# A two-helix minibinder against a Knr4/Smi1-like protein

The starting design was a 67-residue minibinder that laid two helices across a loop-rich face of its target, a Knr4/Smi1-like domain-containing protein from Asticcacaulis sp. AC402. Every structure and outcome described here came from computation, and none from an experiment.

The target, possibly one domain of a larger protein: MDLLWAYEQAPPSGRGLAAVGALESRYRIQLPDDFRAYLLEAAPDKDWWHDQYYFVLWAPERIKSISDECGEPKPEEPLNPQIDNDRYLVFADFLDWCGYAYAICCSEGPDRGKVAMIGTRPHRLVAVSLASFFKLMTEDSMRLHSPGGDHYTDIT

The starting design: SKERIKEIHKEIQELIKDLRGIQNALRAYGKEIGETDPIEVIVDEVQDAYVEVIFEKKERIKELRAQ

Structure prediction before any mutation:
Amino acid sequence: MDLLWAYEQAPPSGRGLAAVGALESRYRIQLPDDFRAYLLEAAPDKDWWHDQYYFVLWAPERIKSISDECGEPKPEEPLNPQIDNDRYLVFADFLDWCGYAYAICCSEGPDRGKVAMIGTRPHRLVAVSLASFFKLMTEDSMRLHSPGGDHYTDIT
Amino acid sequence: SKERIKEIHKEIQELIKDLRGIQNALRAYGKEIGETDPIEVIVDEVQDAYVEVIFEKKERIKELRAQ
Repeated sequence: MDLLWAYEQAPPSGRGLAAVGALESRYRIQLPDDFRAYLLEAAPDKDWWHDQYYFVLWAPERIKSISDECGEPKPEEPLNPQIDNDRYLVFADFLDWCGYAYAICCSEGPDRGKVAMIGTRPHRLVAVSLASFFKLMTEDSMRLHSPGGDHYTDIT
Repeated sequence: SKERIKEIHKEIQELIKDLRGIQNALRAYGKEIGETDPIEVIVDEVQDAYVEVIFEKKERIKELRAQ
């Protein structure tokens, strides 16, 4: 079943608009256009489990930065300097966070709109866009998994 | 067979429940003894083992659906 079909035609719910406003104010950012559209048109009202592959799409009110979700990285923790934990917003996970999670880059610059996988050491980029991420998710692609997908090079 | 696919989904759901229970217990223990970083290494290892088994079961479902 294709998740993109489930979300493409939903009218704005008011909850999505409030969530966009809250996120942009809280983090002093402008959301990527595709992520803004996702929140306005397709994001679920409550956490939504993919019943075949066990990915979870977060309700908009749960969405927050990697820093707010995970706290400050420890000094000895390996870091990916490409991924700014304050500017990536976590919006999905695998196994209700028993596995790993996924965050979209809201920074200006060449990585804007890319999706990172967090909960690996270090975090790594897995998709060039939200649409690419949803395609990978609906295919249950190894690129979205660890350790099985850890050999893939980061997206540029 | 549909019956086998349904059984595999139940097995995956039980594995997720077991993993969460183990993660919660390990983290509670680490907090109690003040050794959170070494415990998180163990949590990562347990997570990896469970994720591998769950992935194998998801692959089995894909194979059964292709028959």

On the binder's first helix, His9, Ile12 and Ile16 gathered around the target's Tyr54, while Leu19, Arg20 and Gln23 met the target loop bearing Asp96 and Cys98. The second helix ran from the target's Lys74 and Arg121, past Phe94, Leu95, Met142 and His145, to Asp140 and Gln52. Each variant was made from the best design so far, called the working design, and compared with it.

## The first helix at the target's Leu95 and Asp96

Isoleucine in place of the binder's Arg20 was predicted to weaken binding. The arginine had formed a salt bridge with the target's Asp96, hydrogen-bonded to that residue's backbone and rested against Cys98. The variant could not be placed with confidence, so its contacts were unknown, but a hydrocarbon side chain could have supplied neither polar interaction.

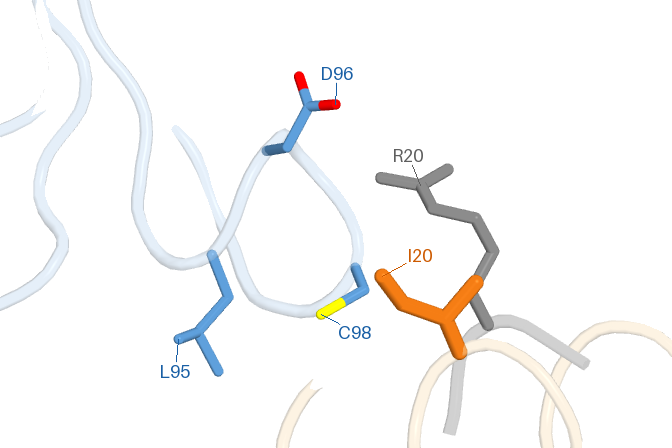
Isoleucine in place of Arg20 near Leu95, Asp96 and Cys98, with the old side chain in gray, the new one in orange and target residues in blue. Here and below, any dashes link polar atoms that lie close in one sampled model; the discussion ignores those that don't recur across predictions.

A variant with phenylalanine in place of the binder's Arg20 and serine in place of its Arg65 was expected to be a much weaker binder. It gave no reliable binding geometry. Phenylalanine could not pair with the target's Asp96, and serine was probably too short to keep the hydrogen bond from Arg65 to the target's Gln52. Their separate costs were unresolved.

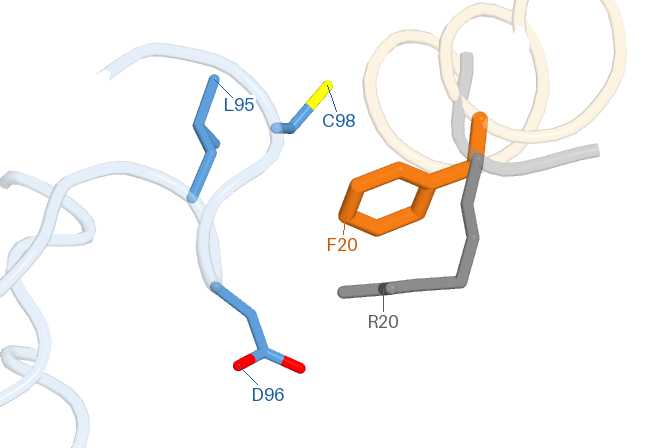
Phenylalanine in place of Arg20, beside the target's Leu95, Asp96 and Cys98.

With leucine in place of Ile16, the binder was predicted to bind far worse. Ile16 had touched both Tyr54 and Leu95 of the target, and the variant's position was uncertain. The two side chains share size and hydrophobicity but branch at different carbons, which suggested that shape mattered here.

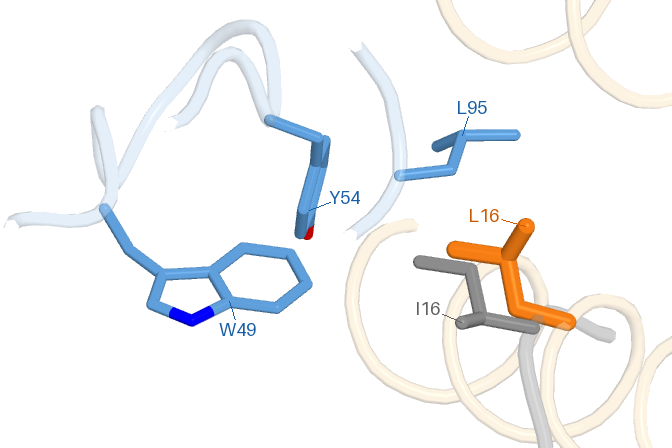
Leucine in place of Ile16, laid onto the earlier design's pose, with the target's Trp49, Tyr54 and Leu95.

## Along the second helix

Methionine in place of the binder's Lys58 was predicted to destabilize the complex. Lysine had lain against the target's Tyr53 while forming a salt bridge with Asp140. Methionine, similarly long and flexible, kept only the tyrosine contact, so the missing charge was the likely cause.

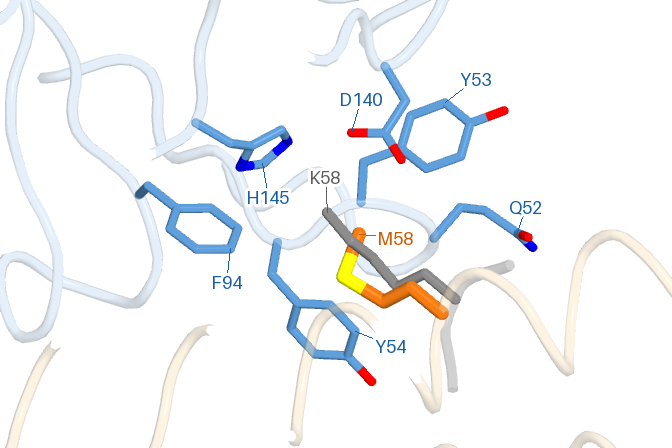
Methionine in place of Lys58, among the target's Tyr53, Phe94, Asp140 and His145.

Alanine in place of the binder's Asp48, together with glutamate in place of its Arg65, was predicted to strengthen binding greatly. Asp48 had pressed against the target's Pro147, whereas alanine only grazed Pro147 and Tyr100. Glu65 gave up the hydrogen bond to the target's Gln52 and scarcely reached it. Elsewhere, the binder's Asp44, Val51 and Lys58 gained close contact with the target's Arg121, His145 and Asp140, respectively. Removing a carboxylate from nonpolar surroundings may have let the helix settle closer, but neither replacement was tested alone. Both entered the working design.

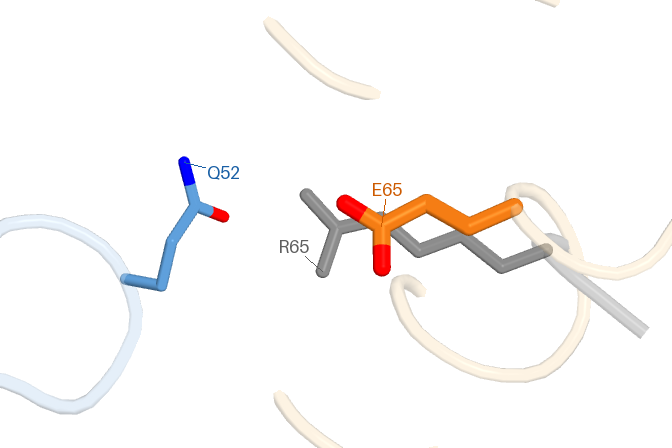
Glutamate in place of Arg65, near the target's Gln52.

Tyrosine in place of the binder's Asp37 was predicted to be advantageous. The aspartate had originally paired with the target's Lys74, close to the like charge of Glu76, but by now it only skimmed this region. Tyrosine lay against the target's Lys74, Glu76 and Glu77. A broad, neutral ring plausibly suited a loop of mixed charge, covering the carbon stems of its side chains without repelling the acids. Tyr37 was carried forward.

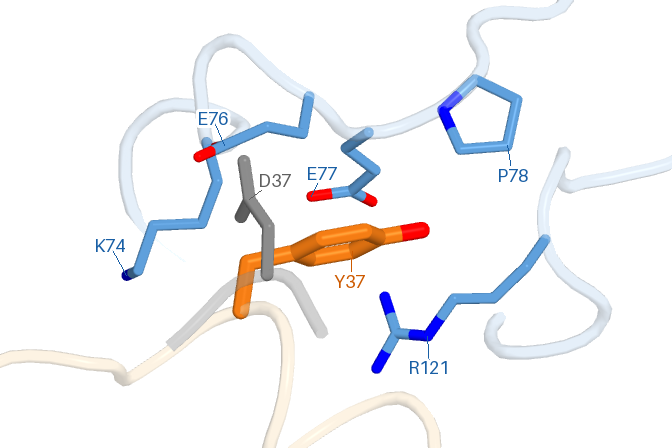
Tyrosine in place of Asp37, with the target's Lys74, Glu76, Glu77, Pro78 and Arg121.

Leucine in place of the binder's Lys58 was predicted to be severely damaging. In the working design, the lysine had added hydrogen bonds to the target's His145 and the backbone of Tyr53 to its salt bridge with Asp140. Leucine lost all of these and leaned on the target's Tyr54 instead, while the binder's Lys62 lost its packing against Tyr53 and Asp140. As with methionine, a nonpolar side chain apparently could not stand in for the amino group.

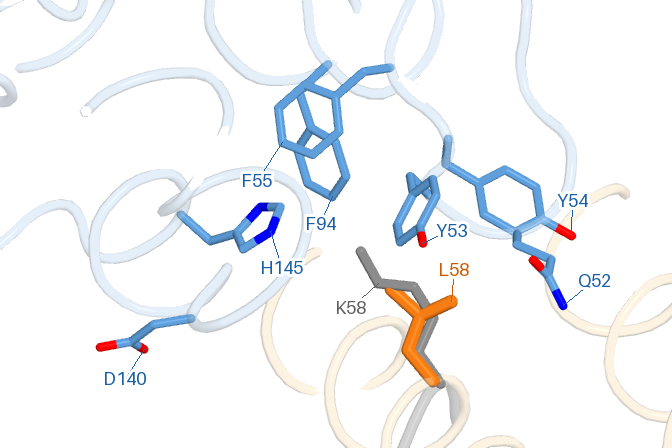
Leucine in place of Lys58, with the target's Tyr53, Tyr54, Asp140 and His145.

The variant with tyrosine in place of the binder's Lys62 was predicted to bind worse. This lysine had also formed a salt bridge with the target's Asp140 and touched Tyr53. Tyrosine hydrogen-bonded to Asp140 and stayed against it, but lost Tyr53. A neutral hydroxyl seemed a poorer partner for the acid than a positive charge.

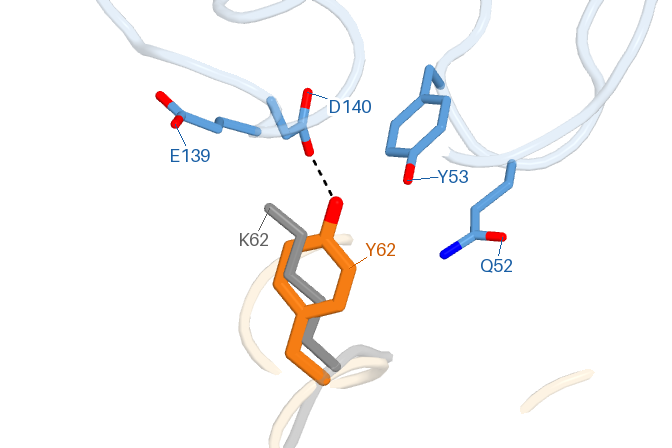
Tyrosine in place of Lys62, near the target's Tyr53, Glu139 and Asp140.

## The target's Leu95 to Gly99 loop and nearby Tyr54

Combining glutamate in place of the binder's Arg20 with leucine in place of its Gln47 was predicted to weaken binding sharply. No dependable pose emerged. Glutamate would have set a negative charge beside the target's Asp96, and leucine could not have kept the hydrogen bond from Gln47 to the backbone of the target's Gly99. Either or both could have been responsible.

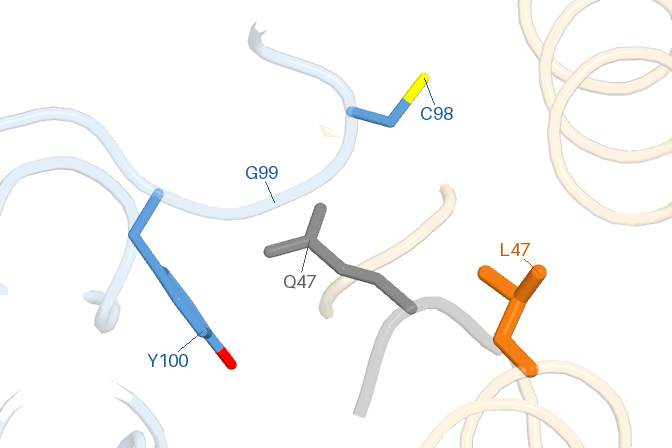
Leucine in place of Gln47, laid onto the earlier design's pose, with the target's Cys98, Gly99 and Tyr100.

Valine in place of Arg20 and histidine in place of Ile54 together gave what was expected to be a far weaker binder, again without a trustworthy placement. Valine removed the charge that had paired with the target's Asp96, and histidine put a polar ring where isoleucine had met the target's Leu95. Because losing Arg20 alone had already been unfavorable, the histidine could not be judged separately.

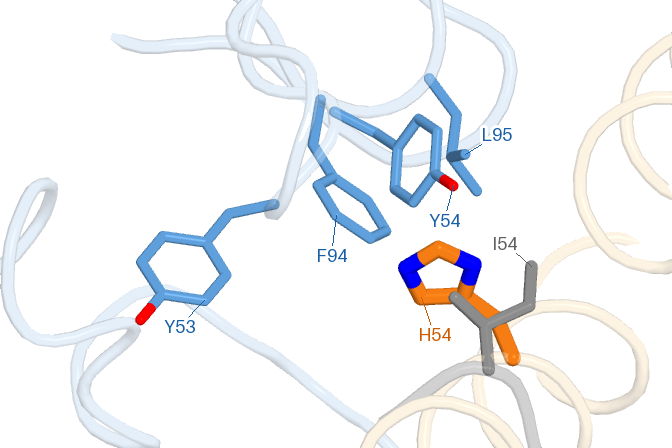
Histidine in place of Ile54, among the target's Tyr53, Tyr54, Phe94 and Leu95.

Methionine in place of the binder's Leu19 was predicted to destabilize the complex. It kept leucine's contact with the target's Cys98 and also reached Leu95, while the binder's Gln47 gained contact with the target's Tyr100. These additions did not explain the decline, though ordering a more flexible side chain may have carried a cost.

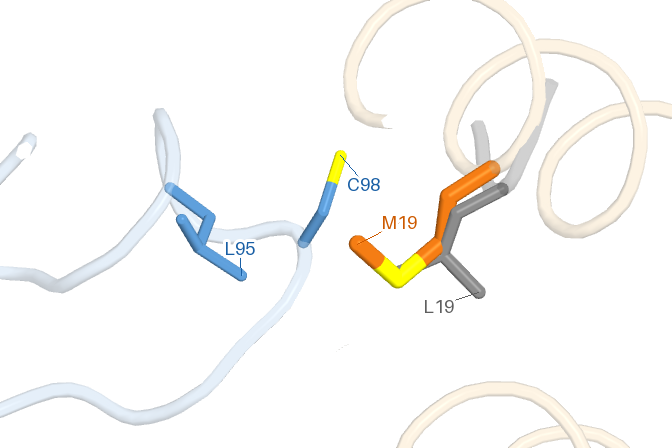
Methionine in place of Leu19, beside the target's Leu95 and Cys98.

With glutamate in place of His9, the binder was predicted to bind much worse. Histidine had nestled against the target's Gln52 and Tyr54 and hydrogen-bonded to the tyrosine. Glutamate lost Tyr54 and merely brushed Gln52. The site appeared to favor a side chain offering both a flat surface and a hydrogen bond.

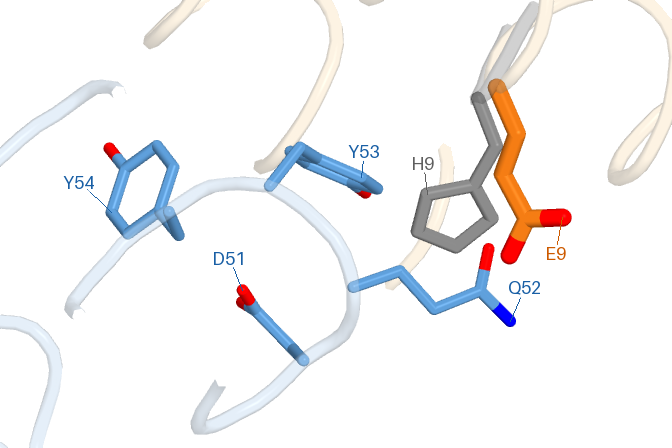
Glutamate in place of His9, near the target's Asp51, Gln52, Tyr53 and Tyr54.

Isoleucine in place of the binder's Gln23 was predicted to be tolerated, with essentially no change. It stayed against the target's Cys98 but lost glutamine's hydrogen bond to that residue's backbone. The binder's Gln47 left the target's Gly99 and bonded to the Cys98 backbone instead, perhaps compensating. The working design kept Gln23.

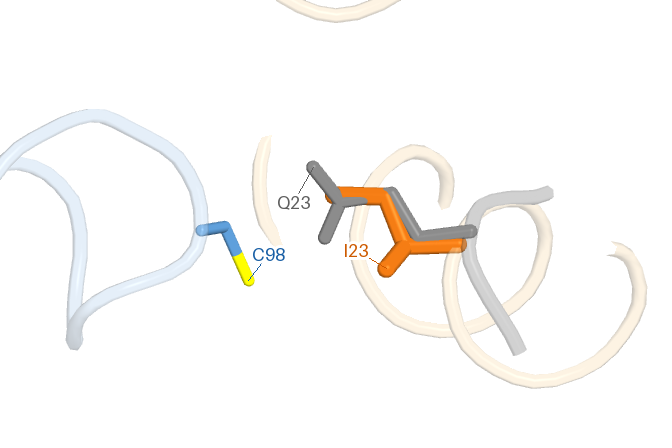
Isoleucine in place of Gln23, next to the target's Cys98.

Threonine in place of the binder's Ala48, paired with glutamate in place of its Ile54, was predicted to be highly damaging. The arrangement of this complex was uncertain. Threonine added bulk near the target's Tyr100 and Pro147, and glutamate put a charge where isoleucine had touched the target's Leu95. Burying that charge would probably have been costly, but the two effects could not be separated.

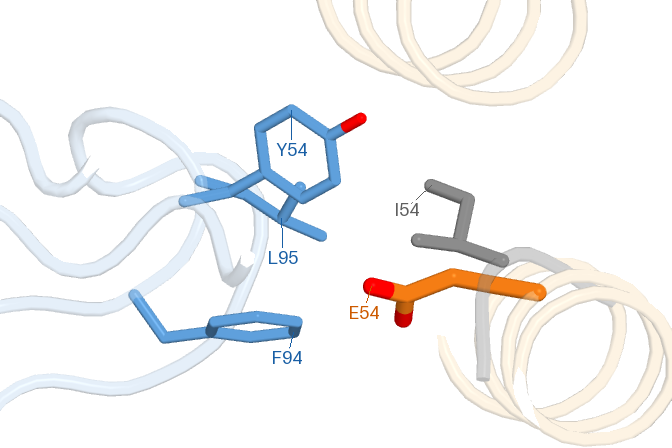
Glutamate in place of Ile54, with the target's Tyr54, Phe94 and Leu95.

Valine in place of the binder's Gln13 left predicted binding about the same. Both side chains made only glancing contact with the target's Tyr54, so the position seemed too peripheral for this change to matter. The replacement was not adopted.

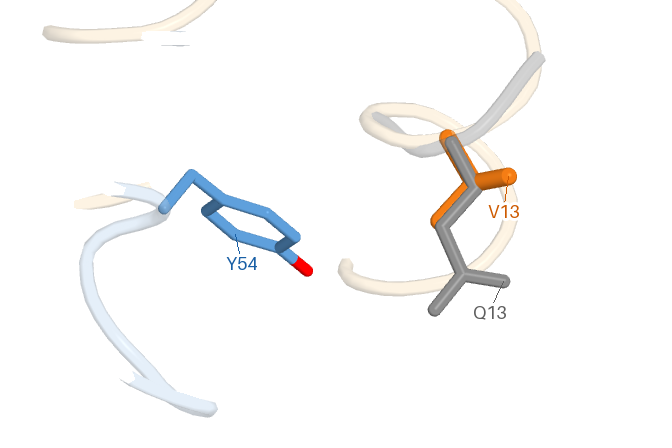
Valine in place of Gln13, near the target's Tyr54.

Arginine in place of the binder's Gln47 was predicted to stabilize the complex. Glutamine had touched the target's Gly99 and hydrogen-bonded to its backbone. Arginine preserved this, added hydrogen bonds to the backbones of the target's Cys98 and Gly119, and lay against Tyr100. Its reach and branched hydrogen-bonding tip probably suited the free carbonyls of these loops. The binder's Arg20 lost its hydrogen bond to the backbone of the target's Asp96 but kept the salt bridge. Arg47 joined the working design.

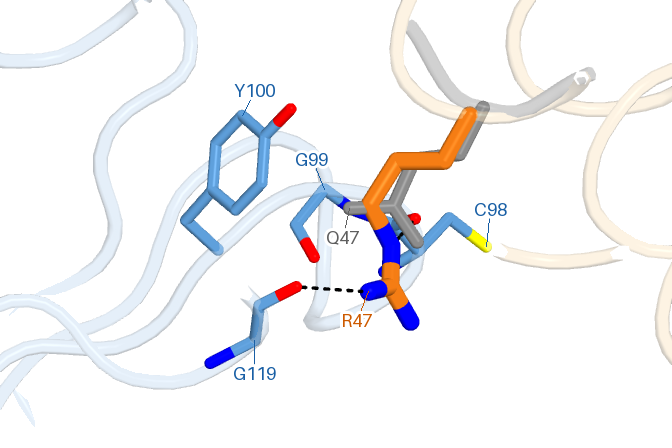
Arginine in place of Gln47, with the target's Cys98, Gly99, Tyr100 and Gly119.

## Around the target's His145 and Tyr54

The variant carrying leucine in place of Phe55 was expected to be a weaker binder. Leucine still touched the target's Met142 and His145, but the binder's Val51 lost contact with His145, and its Lys58 no longer fitted closely against the target's Phe94 and Asp140. The larger ring may have helped seat this whole stretch of helix.

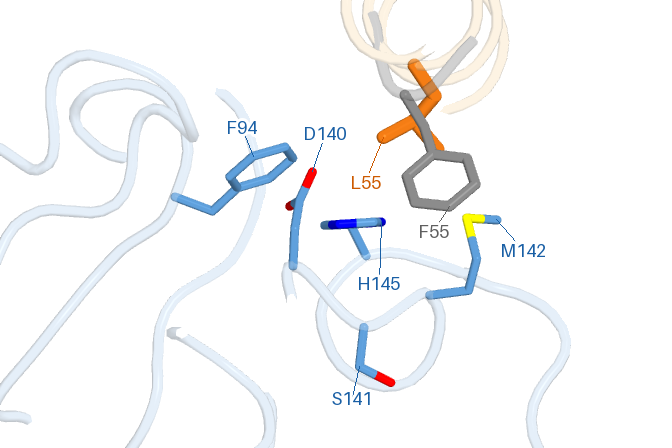
Leucine in place of Phe55, among the target's Phe94, Asp140, Met142 and His145.

Phenylalanine in place of the binder's His9, along with leucine in place of its Lys58, was predicted to weaken binding greatly. Phenylalanine stayed against the target's Tyr54 but lost the hydrogen bond to it and the contact with Gln52. Leucine again met Tyr54 and forfeited the polar links to the target's Tyr53, Asp140 and His145. That leucine alone had caused a large predicted loss earlier, so the phenylalanine's share was unclear.

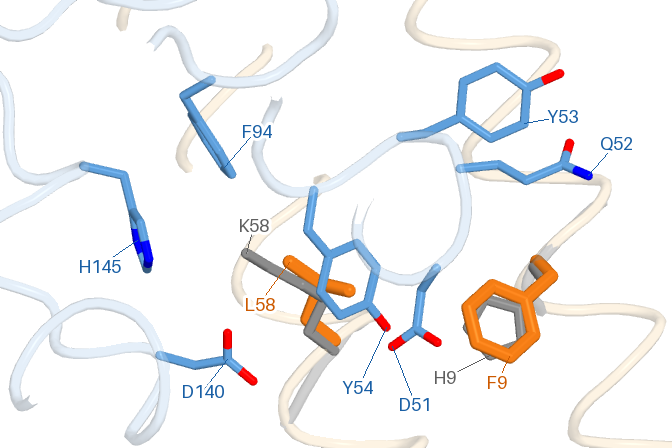
Leucine in place of Lys58 and phenylalanine in place of His9, with the target's Gln52, Tyr53, Tyr54, Asp140 and His145.

## The interface as a whole

The best design carried Tyr37, Arg47, Ala48 and Glu65. It had a confidently modelled interface and was predicted to bind far better than the starting design.

Its sequence: SKERIKEIHKEIQELIKDLRGIQNALRAYGKEIGETYPIEVIVDEVRAAYVEVIFEKKERIKELEAQ

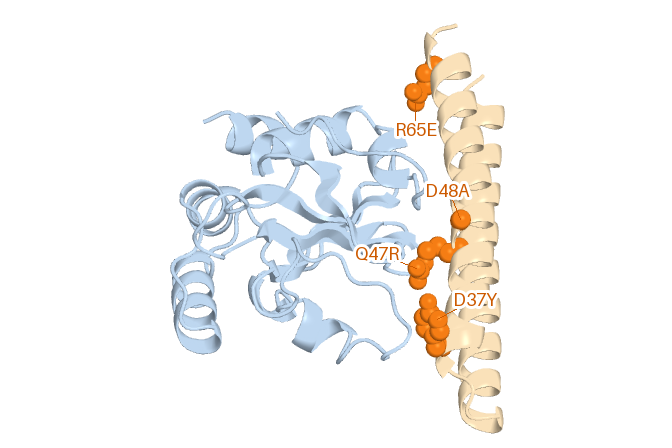
The final complex, with the target in pale blue, the binder in pale orange and side chains that differ from the start as orange spheres.

The predictions favored a hydrophobic center on the binder, with Ile16 against the target's Tyr54 and Leu95, Leu19 against Cys98, and Phe55 over Met142 and His145. Even conservative replacements at these positions were unfavorable. The binder's Ile54 also seemed best left nonpolar, although it was only changed alongside other residues.

Around that center, the predictions favored positive side chains on the binder: Arg20 for the target's Asp96, Lys58 and Lys62 for Asp140, and Arg47 for the backbone of Cys98, Gly99 and Gly119. They also favored the binder's hydrogen-bonding His9 at the target's Tyr54 and its neutral, aromatic Tyr37 on the Lys74 loop. Ala48 and Glu65 were supported only as a pair, while binder positions 13 and 23 each accepted a nonpolar replacement. The changes to avoid, by these predictions, were removing the charges that faced the target's aspartates, putting an acid at binder position 9, and reshaping the hydrophobic center.